Reshaping an antibody Fv against a Lachnospiraceae protein

The target is a CXXX repeat peptide modification system protein from Lachnospiraceae: MKQINLKSISVEESKEVEKIYEDLNTSKVLFKLLATSDKEYIRNELLYCDIKKDYEIAQKKYSNWWSDIVERYGLDKSKQQEYVVDFNSHVIFKFQE

The starting binder is an antibody Fv: VH: QVQLVQSGAEVKKPGSSVKVSCKASGYTFTKSLLHWVRQAPGQGLEWMGWIYARGDITQYNEKFKGRVTITADKSTSTAYMELSSLRSEDTAVYYCARLQVGFDYWGQGTTVTVSS VL: DIQMTQSPSSLSASVGDRVTITCKASQNVGDWLAWYQQKPGKAPKSLISSNSPFHSGVPSRFSGSGSGTDFTLTISSLQPEDFATYFCQQYFSFPSTFGQGTKVEIK

In silico complex, binder last:
Amino acid sequence: MKQINLKSISVEESKEVEKIYEDLNTSKVLFKLLATSDKEYIRNELLYCDIKKDYEIAQKKYSNWWSDIVERYGLDKSKQQEYVVDFNSHVIFKFQE
Amino acid sequence: QVQLVQSGAEVKKPGSSVKVSCKASGYTFTKSLLHWVRQAPGQGLEWMGWIYARGDITQYNEKFKGRVTITADKSTSTAYMELSSLRSEDTAVYYCARLQVGFDYWGQGTTVTVSS
Amino acid sequence: DIQMTQSPSSLSASVGDRVTITCKASQNVGDWLAWYQQKPGKAPKSLISSNSPFHSGVPSRFSGSGSGTDFTLTISSLQPEDFATYFCQQYFSFPSTFGQGTKVEIK
């Protein structure tokens, strides 16, 4: 797939969303483990709530980060879900359809 | 800068135990899964188990039949893997790795040699 | 356990060649597949994950495709630093399992 580069962002902005993305992925893996594993994880109700809370916080941060970036750099908000960050080059891009 | 720094190489006799450490830095240790994977000489990779340090939740590969124990010390952000009842076929490089999108960061490896 | 089978086990190639490595899962693993590069005496290095478009530090000549049971790693133009062993991994279910590896050697 071909990448179309849209805007360069700061290293700080890129590192911020990379950390949020890491939190989202950790929660995704943990939820998957709970869905496919034995009763032991379900019985740890406090841990499940902590994982869910972390996921919800990370989702909110991710949404806010994109909202801020789209406004700051004049990107098209209606196409926000098509945008991706390249953590190596610190560039917002999208895939050509 | 995510780093995973492991303890040094070990030479062990059959029937003994080994405990390998993995010190994490540059990320929130308690919010990630830390995995242990080994690789025998000239062989592929074999998953041993994981720990989620926040709740001391672990899962092990049943292949090891309770010989593996994974623990964590949250105050030092350090995970440990202990393999007991060592055999010559346990000679391998042992890695710790963080799971995010696949295993994105790996320790440098700890060589464990089991010989008479 | 889900078995991962790589093909080929080894190959010889020249700088500039297009290299294709396949990985087949014994069960559907969705998008929970990753590729690694390993050089002698070094830890594996993450290359590509099927469930993430974010790839820090990986040259654009590396691409992954596939989902479910059949996956492909492609190196579009082999470079001298790409001679290594490549592994696929499923992390859909645990125990997580790896392919046996594909050694890419200089022809």
């Amino acid at each position: 797939m071909k990448q179309i580069n849209l805007k360069s962002i700061s290293v700080e902005e890129s590192k911020e969303v990379e950390k949020i993305y890491e939190d989202l992925n950790t929660s995704k893996v943990l939820f998957k483990l709970l869905a496919t594993s034995d009763k032991e994880y379900i019985r740890n109700e406090l841990l499940y709530c902590d994982i869910k809370k972390d996921y919800e916080i990370a989702q909110k941060k991710y949404s806010n980060w994109w909202s801020d970036i789209v406004e700051r750099y004049g990107l098209d908000k209606s196409k926000q879900q098509e945008y991706v960050v390249d953590f190596n080059s610190h560039v917002i891009f999208k895939f050509q359809e | 800068q995510v780093q995973l720094v492991q303890s040094g190489a070990e030479v062990k006799k059959p029937g003994s135990s080994v405990k390998v450490s993995c010190k994490a830095s540059g990320y929130t240790f308690t919010k990630s899964l830390l995995h242990w994977v080994r690789q025998a000489p000239g062989q592929g990779l074999e998953w041993m188990g994981w720990i989620y340090a926040r709740g001391d939740i672990t899962q092990y590969n049943e292949k090891f039949k309770g010989r593996v124990t994974i623990t964590a010390d949250k105050s030092t952000s350090t995970a440990y893997m202990e393999l007991s009842s060592l055999r010559s076929e346990d000679t391998a490089v042992y890695y710790c790795a963080r799971l995010q999108v696949g295993f994105d960061y790996w320790g440098q490896g700890t060589t464990v040699t089991v010989s008479s | 356990d889900i078995q991962m089978t790589q093909s080929p086990s080894s190959l010889s190639a020249s700088v500039g060649d297009r290299v294709t490595i396949t990985c087949k899962a014994s069960q559907n693993v969705g998008d929970w597949l990753a590729w690694y590069q390993q050089k002698p005496g070094k830890a594996p290095k993450s290359l590509i994950s099927s469930n993430s478009p974010f790839h820090s530090g990986v040259p654009s000549r590396f691409s992954g495709s596939g989902s479910g049971t059949d996956f492909t790693l492609t190196i579009s133009s082999l470079q001298p630093e790409d001679f290594a062993t490549y592994f696929c991994q499923q992390y859909f279910s645990f125990p997580s399992t790896f392919g046996q590896g594909t050694k890419v050697e200089i022809k």

The site is largely helical. It has a hydrophobic patch around V29, L30 and L33, along with acidic residues such as E22, D50 and D54 and the lysines K28 and K32. Binder residues carry HC or LC for the heavy or light chain, and unprefixed residues belong to the target. Numbering runs sequentially along each chain, not by an antibody scheme. Every structure and change in binding here is a computer prediction, with no measurement behind it. Each mutant is built from the best design so far, the working design, and compared with it.

We begin with HC T28S and HC L33S, and predicted binding is weaker. HC L33 rests against V29, L30 and L33, whereas HC T28 has no consistent contact. The mutant cannot be placed reliably, but a small polar serine is plausibly poor cover for that hydrophobic patch.

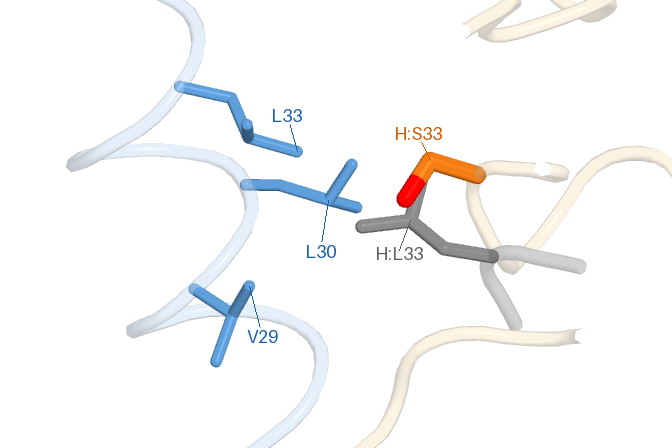
HC L33S beside target V29, L30 and L33, with the old side chain gray, the new one orange and target residues blue. Each close-up shows one of several predicted models, with close polar atoms joined by dashes; the description keeps to bonds found in a majority of the models.

With HC T58V and HC V101M, the Fv is less likely to bind, by the model. HC V101 sits against N25, while HC T58 has no regular partner. The longer methionine may not fit where valine does, though the mutant's position is too uncertain to tell.

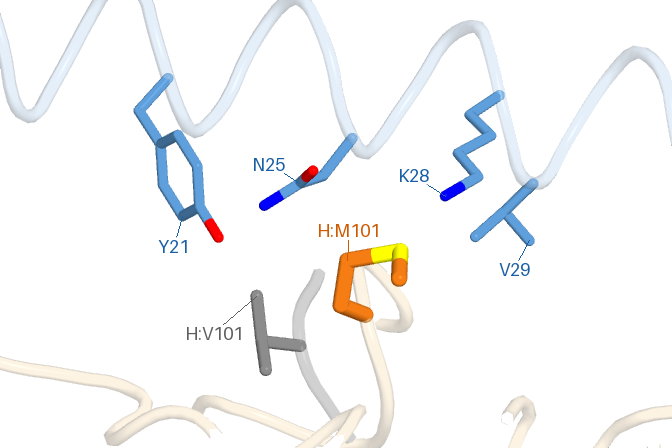
HC V101M with target Y21, N25, K28 and V29.

Combining HC Y52N with HC R98I gives a much poorer predicted binder. One replacement removes an aromatic ring lying against L30, L47 and I51, and the other removes the charge that pairs the third heavy-chain loop with E22. No dependable complex emerges, and either loss could be responsible.

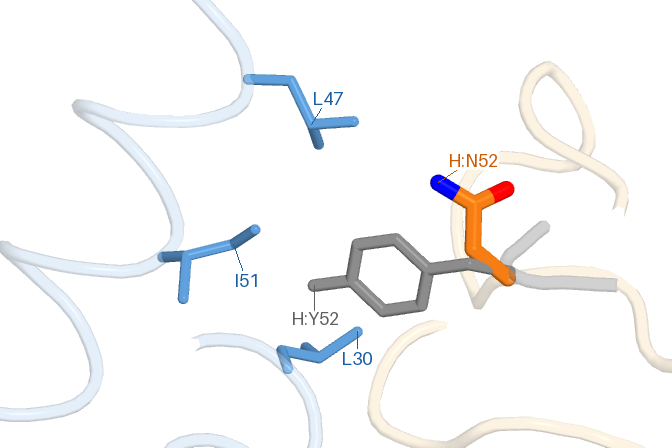
HC Y52N laid onto the earlier design's pose, with target L30, L47 and I51.

Next come LC P53L and LC F94H, which make predicted binding weaker. LC P53 normally touches F95, and LC F94 touches L33. Leucine gives up proline's rigidity and histidine is more polar than phenylalanine, but without a reliable pose these remain only possible causes.

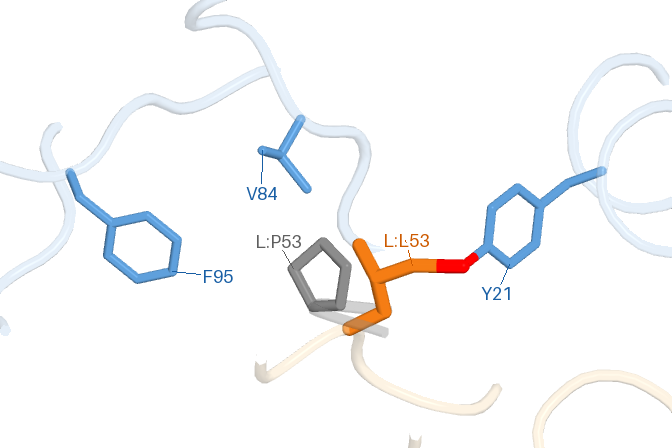
LC P53L near target Y21, V84 and F95.

HC Q100G with LC F92Y leaves predicted binding about the same. HC Q100 lies against E22 and hydrogen-bonds to T26, whereas the glycine, in a shifted pose, bonds to N25 through its backbone. LC Y92 keeps the backbone bond to K32 but loses the packing there, and HC L33 parts from target L33. The new bond may offset these losses. Neither replacement is kept.

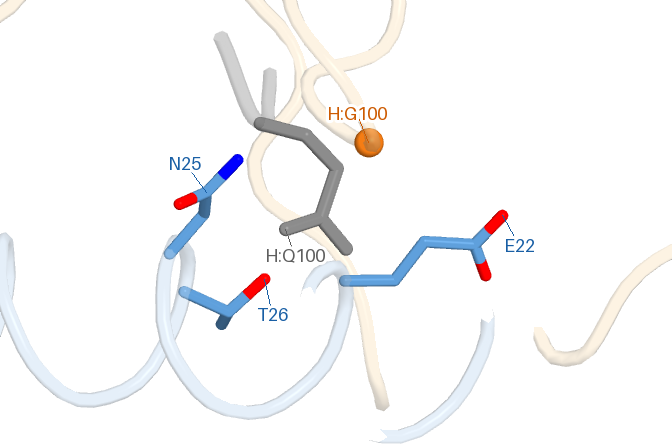
HC Q100G with target E22, N25 and T26.

Now take HC G55Y and LC S52D: predicted binding is much stronger. In the second heavy-chain loop, a glycine that only grazes L47 becomes a tyrosine that lies on L46 and hydrogen-bonds to D50. LC D52 keeps the serine's hydrogen bond to Y21. Elsewhere, HC W50 and HC Q59 meet I42 and the HC K31 backbone bonds to T26, although HC Y52 leaves L47. A ring tipped with a hydroxyl seems well suited to a leucine beside an acid, but the two replacements are not tested apart. Both enter the working design.

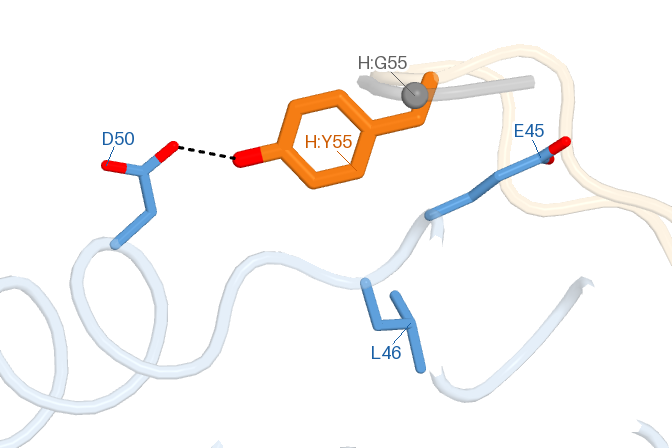
HC G55Y with target E45, L46 and D50.

The mutant carrying HC R98V and LC S56D is far less likely to bind, by the model, and has no well-defined placement. Valine cannot reproduce the salt bridge from HC R98 to E22. LC S56 skims D86, F87 and N88, so an aspartate there might also be repelled by D86.

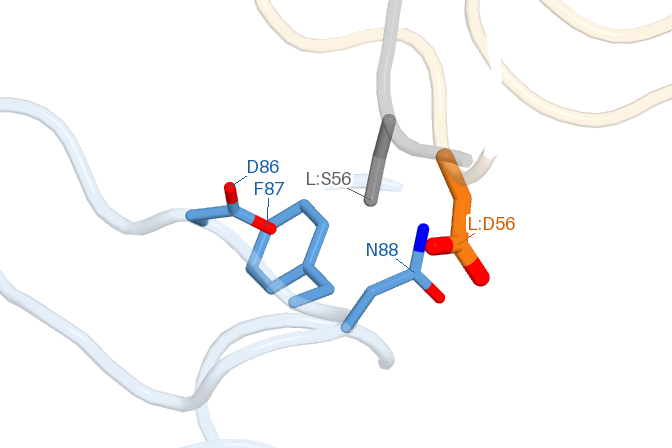
LC S56D laid onto the earlier design's pose, with target D86, F87 and N88.

LC W32E together with LC Y91D makes a poorer predicted binder. Acids might look like natural partners for K28 and K32, yet neither new residue holds a contact. Gone are the tryptophan's packing against K28, V29 and K32 and the backbone bond from LC Y91 to K32. The Fv moves, gaining some heavy-chain contacts but losing the bond from HC Y55 to D50. These lysines may be better served by a broad ring along their hydrocarbon stems.

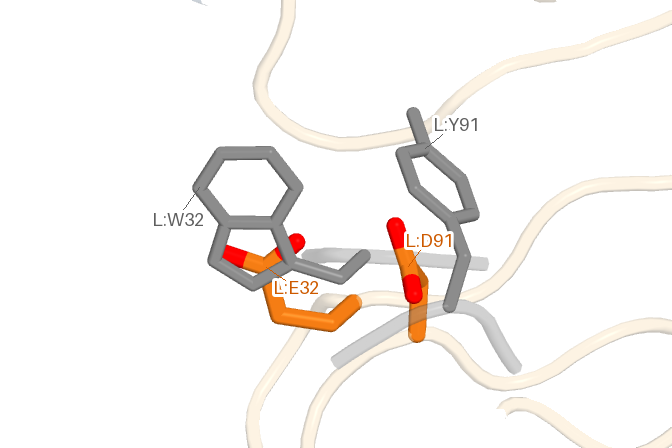
LC W32E and LC Y91D, with the old binder laid onto the new pose and no target residue close enough to draw.

After HC Y55R and LC N51E, predicted binding is essentially unchanged. Arginine exchanges the tyrosine's L46 packing and D50 hydrogen bond for a salt bridge to D50, perhaps an even trade. HC Y52 also moves from L30 to L47 and D50. LC N51 only brushes Y21 and K28, and the glutamate finds no lasting partner. The working design stays as it is.

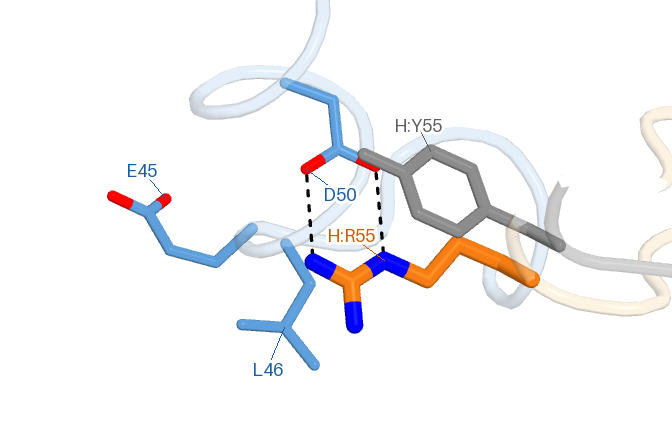
HC Y55R with target E45, L46 and D50.

Pairing HC Y55F with LC W32F makes predicted binding much weaker. HC F55 touches L46 and D50 but lacks the hydroxyl to bond with the acid. LC F32 reaches K32 but no longer K28 or V29. The pose changes, and HC W50 leaves I42. Both replacements stay aromatic, so the missing hydroxyl, the smaller ring or both probably matter.

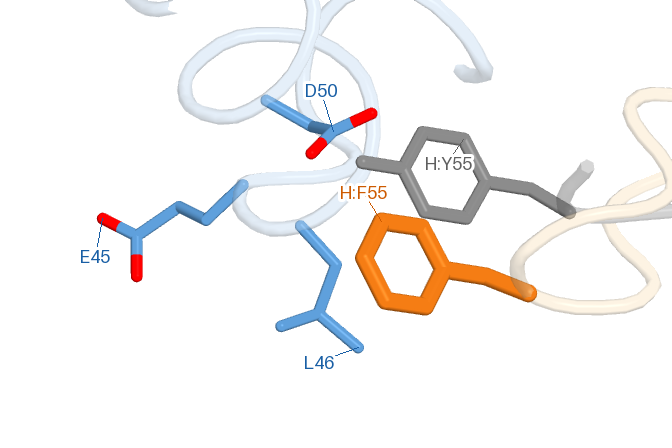
HC Y55F with target E45, L46 and D50.

HC K31Y and LC S56N yield a poorer predicted binder. The lysine's salt bridge to D23 and backbone bond to T26 give way to glancing contact. HC Y55 switches its hydrogen bond from D50 to D54, and HC W50 and HC Q59 lose I42. A new bond from LC N56 to N88 apparently does not make up for this.

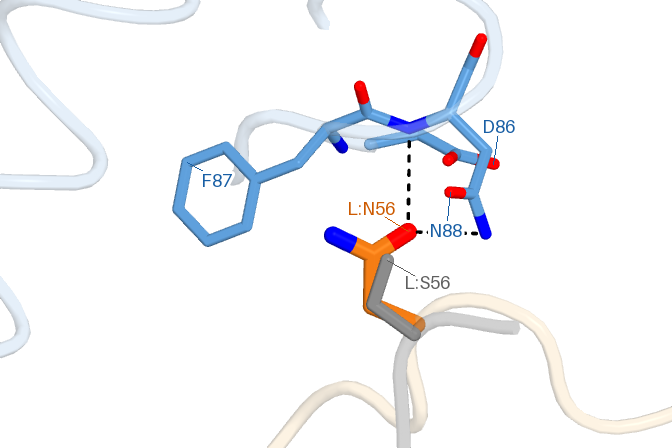
LC S56N with target D86, F87 and N88.

With HC Y52M and HC I57L, predicted binding is stronger. Methionine retains the tyrosine's contact with L30 and lets go of L46. Where the isoleucine meets E45 and L46, the leucine meets Y41, I42 and E45. A flexible chain and a differently branched one may fit these helices more closely while staying hydrophobic, even though the HC K31 bond to T26 is lost. We carry both forward.

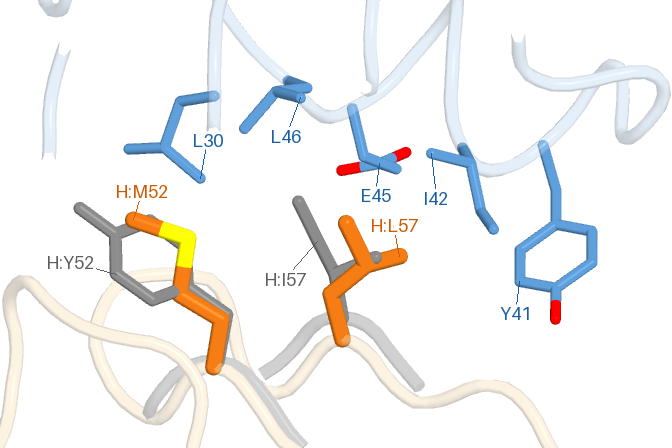
HC I57L and HC Y52M with target L30, Y41, I42, E45 and L46.

LC D52F plus LC F92S is far less likely to bind, by the model. LC F52 abandons the aspartate's hydrogen bond and packing with Y21 for contact with M1 and F95. LC S92 still bonds to K32 but lacks the ring that rests on T36. The Fv shifts and loses heavy-chain packing against Y41, I42 and L46, suggesting that these light-chain contacts help orient the whole binder.

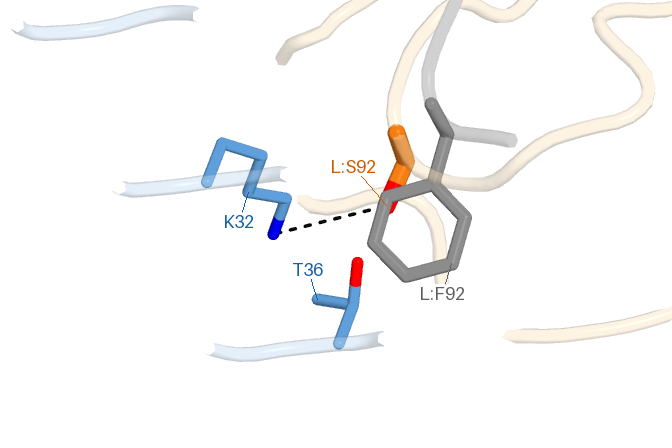
LC F92S with target K32 and T36.

HC R98L and LC F94L produce a much poorer predicted binder, whose position is unresolved. Leucine cannot pair with E22 as the arginine does, and in place of LC F94 it offers L33 a smaller surface. The lost charge is the likelier cause, given the earlier HC R98 mutants.

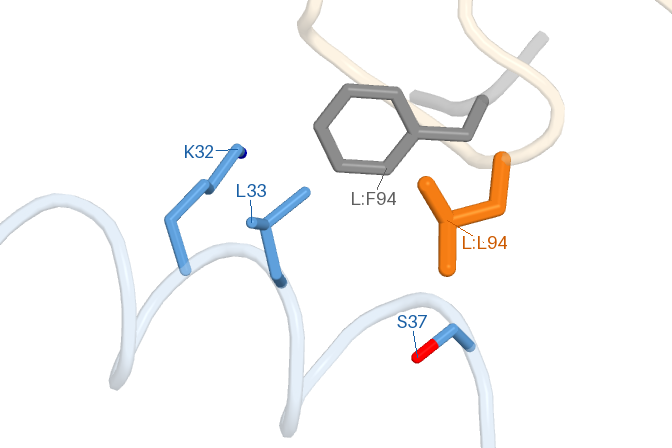
LC F94L with target K32, L33 and S37.

For HC R98G with LC F54V, predicted binding is much weaker. Glycine removes both the packing and the salt bridge at E22, while valine replaces a ring that touches Y21 and V84. There is no trustworthy pose to inspect. Still, isoleucine, valine, leucine and glycine at HC 98 all accompany large predicted losses, which points to the arginine even though it is never changed alone.

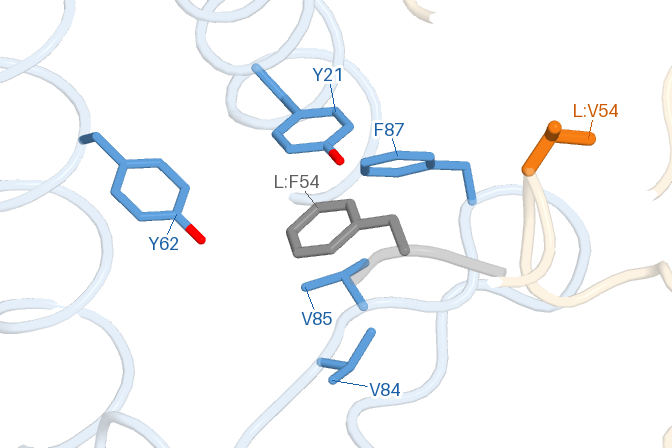
LC F54V laid onto the earlier design's pose, with target Y21, Y62, V84, V85 and F87.

Introducing HC S32I and HC Q100N makes the Fv more likely to bind, by the model. In the first heavy-chain loop, serine hardly reaches T26, whereas isoleucine settles against both E22 and T26. The shorter asparagine preserves the glutamine's E22 packing and T26 hydrogen bond, and adds a bond to the E22 backbone. Together they appear to tighten the fit along this helix, and both join the working design.

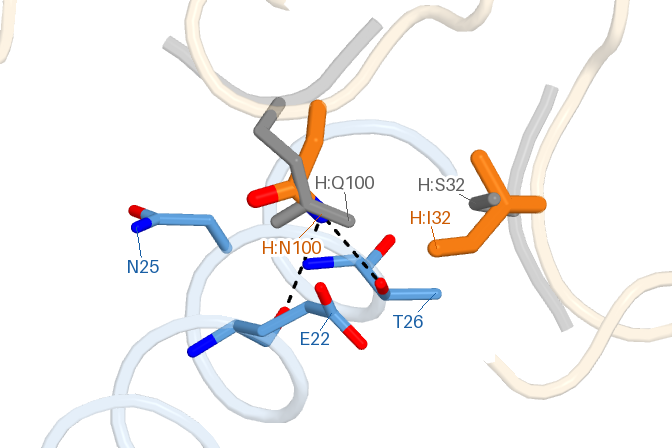
HC Q100N and HC S32I with target E22, N25 and T26.

HC L57T with HC N100G gives much weaker predicted binding. Leucine spans Y41, I42, E45 and L46, but threonine merely grazes L47. Glycine loses the asparagine's bonds to E22 and T26. HC W50 also leaves I42 and HC R54 loses a salt bridge to D50, although HC K31 gains one to D23. Glycine at HC 100 is tolerated in an earlier mutant, which casts suspicion on the threonine, but the surrounding sequence now differs.

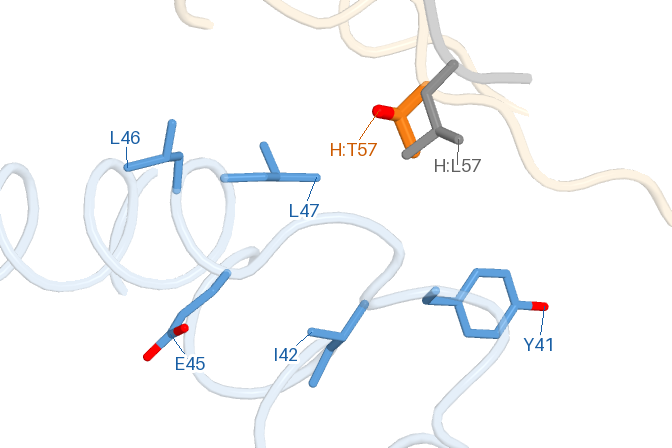
HC L57T with target Y41, I42, E45, L46 and L47.

The best design overall carries HC S32I, HC Y52M, HC G55Y, HC I57L, HC Q100N and LC S52D. It is a much better predicted binder than the start, and its interface is modelled with confidence.

Its sequence is: VH: QVQLVQSGAEVKKPGSSVKVSCKASGYTFTKILLHWVRQAPGQGLEWMGWIMARYDLTQYNEKFKGRVTITADKSTSTAYMELSSLRSEDTAVYYCARLNVGFDYWGQGTTVTVSS VL: DIQMTQSPSSLSASVGDRVTITCKASQNVGDWLAWYQQKPGKAPKSLISSNDPFHSGVPSRFSGSGSGTDFTLTISSLQPEDFATYFCQQYFSFPSTFGQGTKVEIK

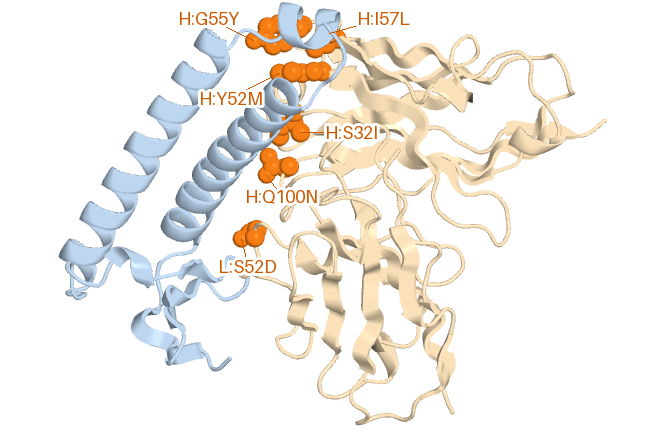
The whole final complex, with the target pale blue, the binder pale orange and side chains that differ from the start as orange spheres.

So what does this target want? Because the replacements come in pairs, preferences at single positions are inferences. Around E22 and T26, the predictions favor arginine at HC 98 above all, with a short amide at HC 100 and a branched hydrophobic residue at HC 32. At D50 they favor a hydrogen-bond donor at HC 55, tyrosine or arginine, beside HC R54, which pairs with D50 and D54. For packing, they favor leucine at HC 57 against Y41 and I42, methionine at HC 52 against L30, and keeping leucine at HC 33 and valine at HC 101.

On the light chain, the predictions favor tryptophan at LC 32 across K28, V29 and K32, a small polar partner for Y21 at LC 52, and aromatic rings at LC 54, LC 92 and LC 94. They argue against removing the charge that meets E22, swapping hydrophobic packing residues for small polar ones, and trading rings for acids simply because a target lysine is nearby.